Minibinder variants against NEURL4

The target is human Neuralized-like protein 4 (NEURL4).

Target sequence: TLEFLENHGKNILLSNGNRTATRVASYNQGIVVINQPLVPQLLVQVRIDFLNRQWTSSLVLGVITCAPERLNFPASACALKRAAWLLRGRGVFHNGLKICEKFGPNLDTCPEGTILGLRLDSSGGLHLHVNGVDQGVAVPDVPQPCHALVDLYGQCEQVTIVNP

Starting binder: DEKERKIEEIIYRAFWLSYEGELEEALELIVEAIRLAVENKDEELLVWAIYIIANIAQQLGDPELLEKVLELAEEAYERTKYPEIKWLIEYLEKAKEE

Folding the sequences together gives this model.
Amino acid sequence: TLEFLENHGKNILLSNGNRTATRVASYNQGIVVINQPLVPQLLVQVRIDFLNRQWTSSLVLGVITCAPERLNFPASACALKRAAWLLRGRGVFHNGLKICEKFGPNLDTCPEGTILGLRLDSSGGLHLHVNGVDQGVAVPDVPQPCHALVDLYGQCEQVTIVNP
Amino acid sequence: DEKERKIEEIIYRAFWLSYEGELEEALELIVEAIRLAVENKDEELLVWAIYIIANIAQQLGDPELLEKVLELAEEAYERTKYPEIKWLIEYLEKAKEE
Repeated sequence: TLEFLENHGKNILLSNGNRTATRVASYNQGIVVINQPLVPQLLVQVRIDFLNRQWTSSLVLGVITCAPERLNFPASACALKRAAWLLRGRGVFHNGLKICEKFGPNLDTCPEGTILGLRLDSSGGLHLHVNGVDQGVAVPDVPQPCHALVDLYGQCEQVTIVNP
Repeated sequence: DEKERKIEEIIYRAFWLSYEGELEEALELIVEAIRLAVENKDEELLVWAIYIIANIAQQLGDPELLEKVLELAEEAYERTKYPEIKWLIEYLEKAKEE
């Protein structure tokens, strides 16, 4: 069963059998990781439950390729120093380097109820899904094993893992 | 420790400044962070800082700066053999050919 790991950002409260993550303070310290590595054809989906439009930026979505159980999470996913492939706004980033200027929809404008999905294809390409629609390959060759990550940053205060 | 955290905070601020388009200020900060990481012999923070200055150099479109970033990355790769540095070197070399 897909759940968020107990090792998470300091401002996260897990509920609903560890399938719901809520950022209960501030605008950061909201990193959560899915408890199982991505495997070909496994679709990990989260629904945006609550947004606070007070902030200008919203959630970050992506993968990490190092073991998440011992990882010391920074305040923001964008400060992950190694082994991170992240989708933020309309950009794709690897360890802070923007490798794609415009991919998929702008995550900063996704409304409550949006369902965001990540999966690997058979070639190791990372796909983004938005409300069930495959947006294509965001990252063509992600090293495996990797784990899906959500940073409940800024606007994003709650997400829930949903089954496809 | 305290020095490591200060360096980390400078790198993080440089990233956000570059994201907001304040490239000159971001560059000043990341150069300082690199100097501090080298002095402190913090290879992990140095590698991250190299990624960030690479990003800044890319946005500036400054080929001279990109060459200096490549030299720094190559030196760091020889010391650490971190595969993420090798990836960065290959990425920057490909971008340079365009």

All structures and binding effects described here are predicted by computer, not measured in a laboratory.

What happens when the binder takes E8T and W48M together? E8, in helix 1, forms a salt bridge with target K81, and W48, in helix 3, rests against target A79 and K81.

Prediction: The pair scores far below the starting design and is dropped. No reliable bound structure emerges. Removing both a charge and a broad ring around target K81 may be responsible, but the two effects cannot be separated.

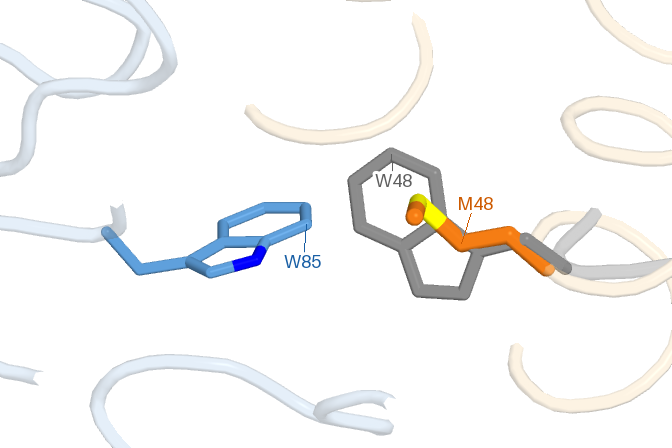
W48M near target W85, with the old side chain overlaid in gray, the new one in orange and the target residue in blue. Each close-up shows one of several predicted models, with close polar atoms joined by dashes; only those that persist from model to model count as bonds in the text.

What if E8D shortens the binder's acidic partner for target K81?

Prediction: It scores level with the start, which stays in place. D8 keeps the salt bridge, although binder W48 loses contact with target A79. Either acid seems able to reach the flexible lysine.

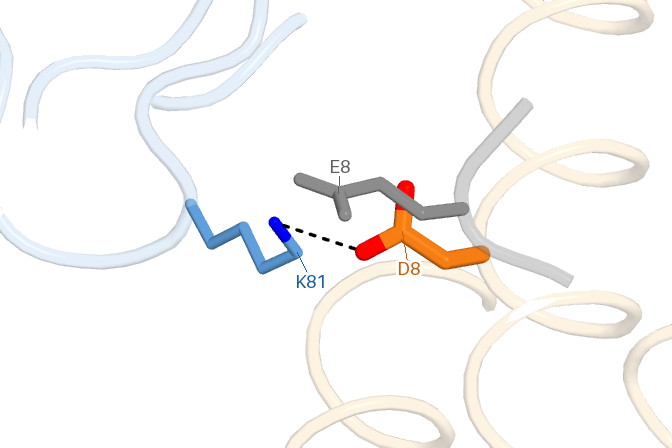
E8D beside target K81.

How does N55T fare? Binder N55, in helix 3, lies against target L97 and hydrogen bonds to the backbone of target K98.

Prediction: It underperforms the start badly in silico, with no dependable pose, and is discarded. Threonine is shorter and branched, so it probably cannot reach the target strand as the amide does.

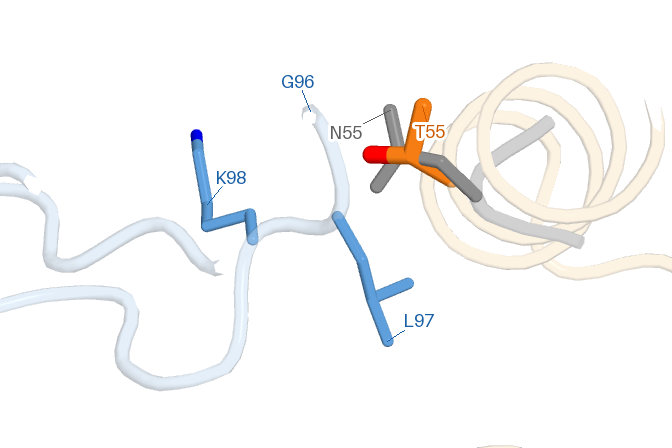
N55T with target G96, L97 and K98.

What about combining E8T with N55Q, changing the binder residues that meet target K81 and target L97 and K98, respectively?

Prediction: This variant scores far below the start and is set aside. Its placement on the target is uncertain. Glutamine may hold its amide too far out, or the lost charge may matter; neither mutation is tested alone.

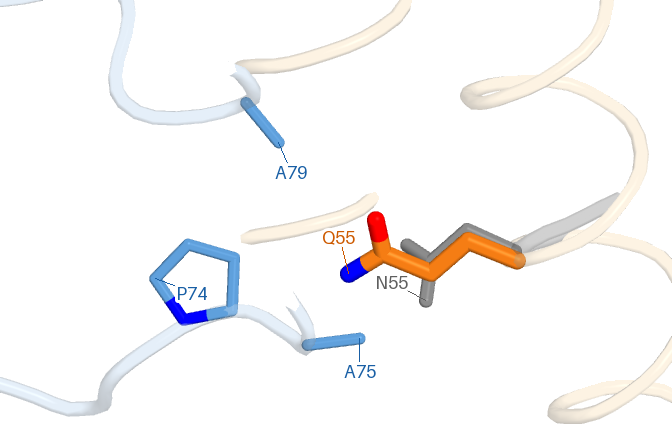
N55Q, old binder overlaid, with target P74, A75 and A79.

What does Q59E do at a position in binder helix 3 that has no steady target contact?

Prediction: It outperforms the start in silico and becomes the best design so far. E59 forms a salt bridge with target K98, an attraction that apparently outweighs repulsion from nearby target E101.

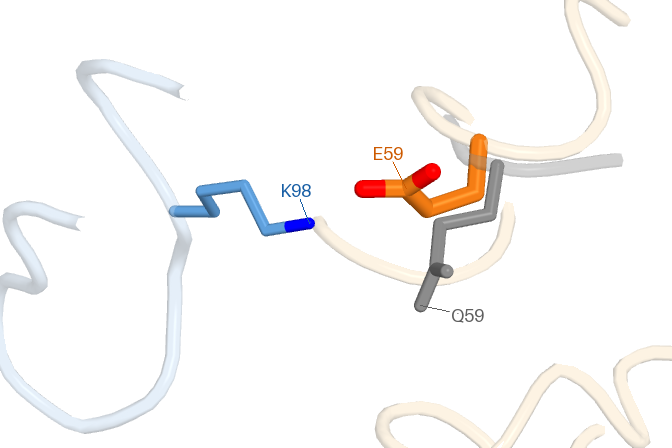
Q59E beside target K98.

How does the design respond to W87V? Binder W87, in helix 5, presses against target W85, H94 and L97.

Prediction: The variant scores far below the Q59E design and is not kept. No convincing complex is modelled. A small valine probably cannot cover the aromatic and aliphatic surface that tryptophan spans.

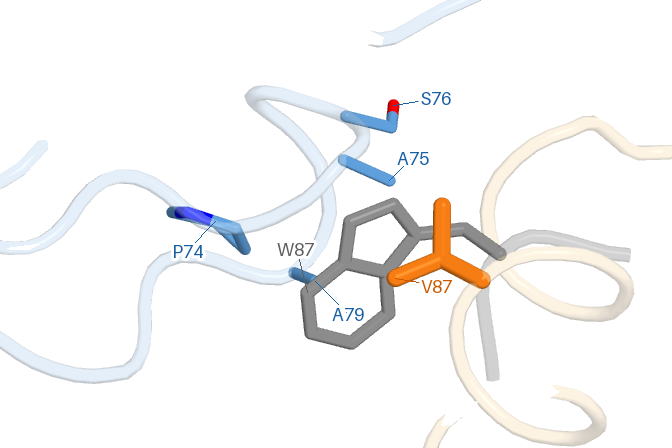
W87V, old binder overlaid, with target P74, A75, S76 and A79.

What comes of Y19W, which enlarges the ring in binder helix 1 that touches target R88 and F93?

Prediction: It roughly ties with the best design so far, so Y19 stays. W19 touches the same partners, while binder Y12, F15 and L45 lose contacts with target S76, G96 and K81, respectively. Either aromatic ring appears adequate here.

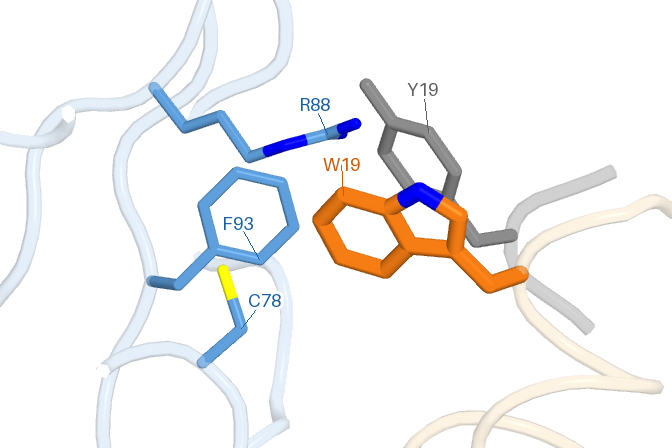
Y19W with target C78, R88 and F93.

What about Y51W in binder helix 3? Y51 hydrogen bonds to target H94 and nestles against target H94, N95 and L97.

Prediction: In silico it underperforms the best design so far by a wide margin and is dropped. There is no trustworthy pose to inspect. Tryptophan lacks the hydroxyl and may be too bulky for this site.

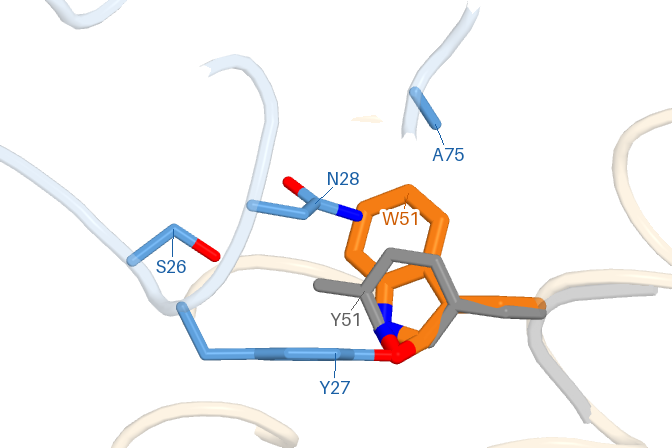
Y51W, old binder overlaid, with target S26, Y27, N28 and A75.

What is the effect of W16E in binder helix 1? In the best design so far, W16 grazes target C78 and Y153.

Prediction: The mutation scores far above that design and is carried forward with Q59E. E16 makes a salt bridge with target R88. Binder Y12 gains packing against target S76 and C78, while binder E8 loses its packing against target K81. The likely benefit is that a charge complementing the arginine replaces a large, underused hydrophobic ring.

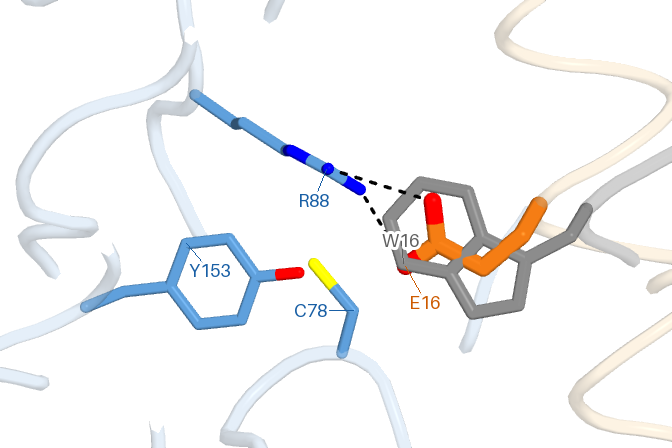
W16E with target C78, R88 and Y153.

How does Q58K fare, given that Q58, in binder helix 3, hydrogen bonds to the backbone of target K98?

Prediction: It scores on a par with the best design so far and is not adopted. K58 keeps the bond, suggesting that either donor serves. Binder E44 and Y82 gain contact with target R82, and binder W48 bonds to the target N95 backbone, without evident benefit.

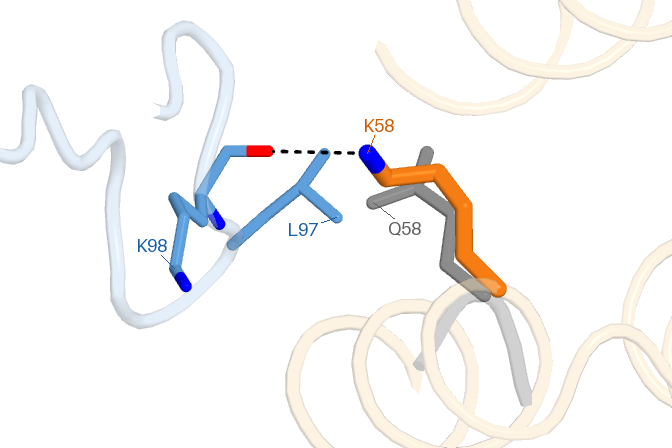
Q58K with target L97 and K98.

What happens with Y82I, at a binder loop position with no lasting target contact?

Prediction: The standing is essentially unchanged, and the mutation is left behind. I82 does not engage the target either. Binder E44 trades its salt bridge with target R82 for packing against target K81, and binder Q58 loses its backbone hydrogen bond.

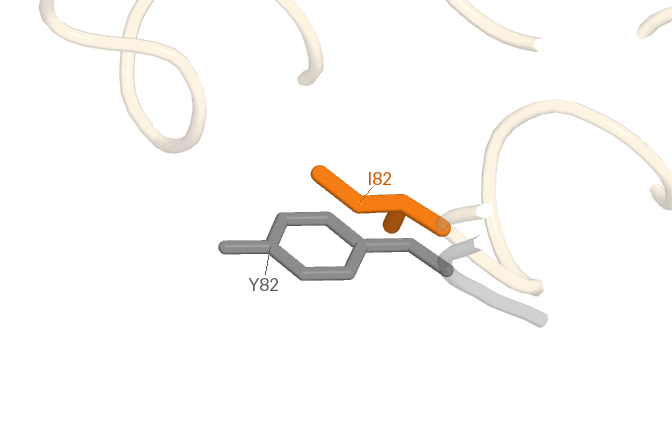
Y82I, with no target residue close enough to draw.

And if Y82G removes that same loop side chain altogether?

Prediction: This scores above the best design so far and joins Q59E and W16E. G82 makes no steady contact, but nearby binder E84 exchanges its salt bridge with target R82 for a hydrogen bond to the target A83 backbone. Binder E44 gains packing against target K81, binder W48 bonds to the target N95 backbone, and binder Y12 leaves target S76. Since isoleucine brings no gain, glycine's backbone freedom may help neighbouring residues settle, though the contacts alone do not establish this.

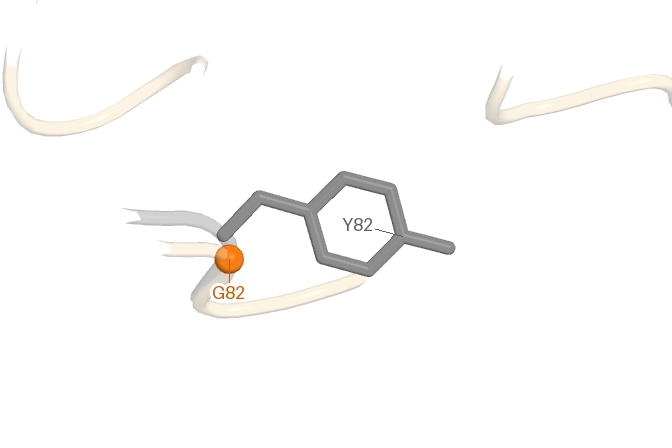
Y82G, with no target residue near enough to show.

What does W87L do to the binder's contact with target W85, H94 and L97?

Prediction: It underperforms the best design so far in silico, so W87 remains. L87 still touches target W85 and H94 but misses L97. New contacts elsewhere, including hydrogen bonds from binder E84 to target H94 and binder Y91 to target W85, apparently cannot make up for the reduced coverage.

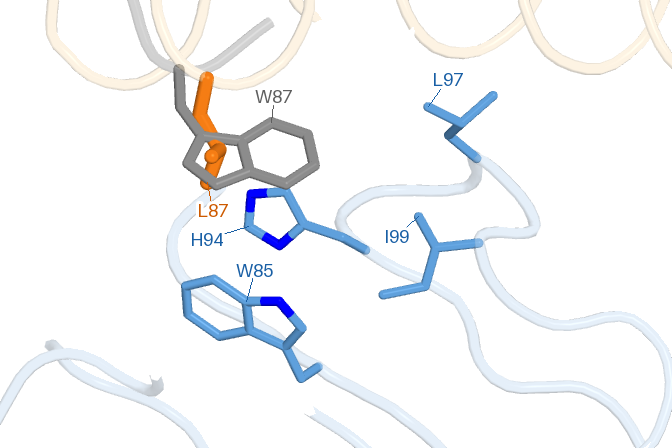
W87L with target W85, H94, L97 and I99.

What if W87S puts a small polar residue in place of that same tryptophan?

Prediction: The result scores far below the best design so far and is discarded, with no well-defined binding pose. Together with valine and leucine, serine suggests that this position needs a large hydrophobic surface.

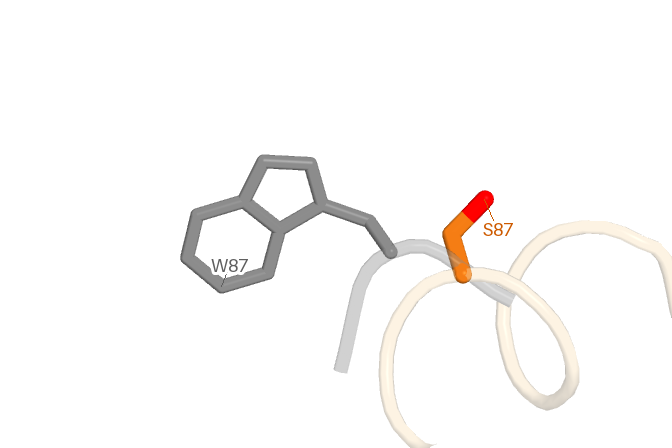
W87S, old binder overlaid, with no target residue close enough to draw.

The best design overall carries W16E, Q59E and Y82G. It scores far above the start, and its interface is predicted with confidence.

Final binder: DEKERKIEEIIYRAFELSYEGELEEALELIVEAIRLAVENKDEELLVWAIYIIANIAQELGDPELLEKVLELAEEAYERTKGPEIKWLIEYLEKAKEE

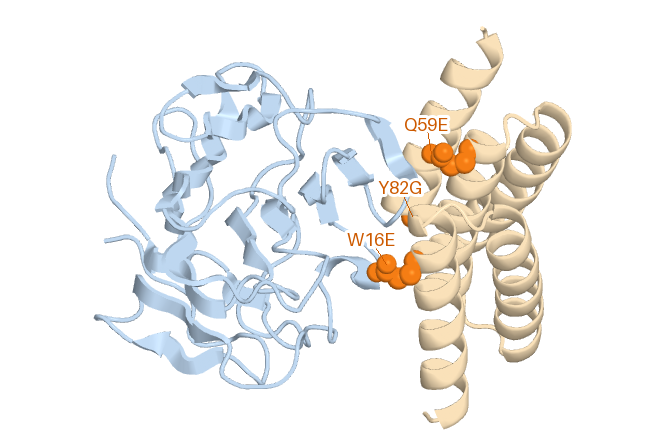
The final complex, with the target pale blue, the binder pale orange and the side chains that differ from the start as orange spheres.

What does this target want from a binder? The predictions favor close packing around the target's H94 to L97 stretch, with tyrosine at binder position 51, tryptophan at 87, and asparagine at 55 reaching the target K98 backbone. Binder Y12, F15, Y19, W48, I52 and Y91 extend that packing. They also favor acids facing the target's basic residues: binder E16 opposite R88 and E59 opposite K98, alongside the existing pairs of binder E8 with K81 and E44 with R82. Glycine is preferred at binder loop position 82, while aspartate at 8, tryptophan at 19 and lysine at 58 are tolerated. The changes to avoid, as modelled, are shrinking binder W87, enlarging Y51 to tryptophan, replacing N55 with threonine, and combining E8T with either W48M or N55Q.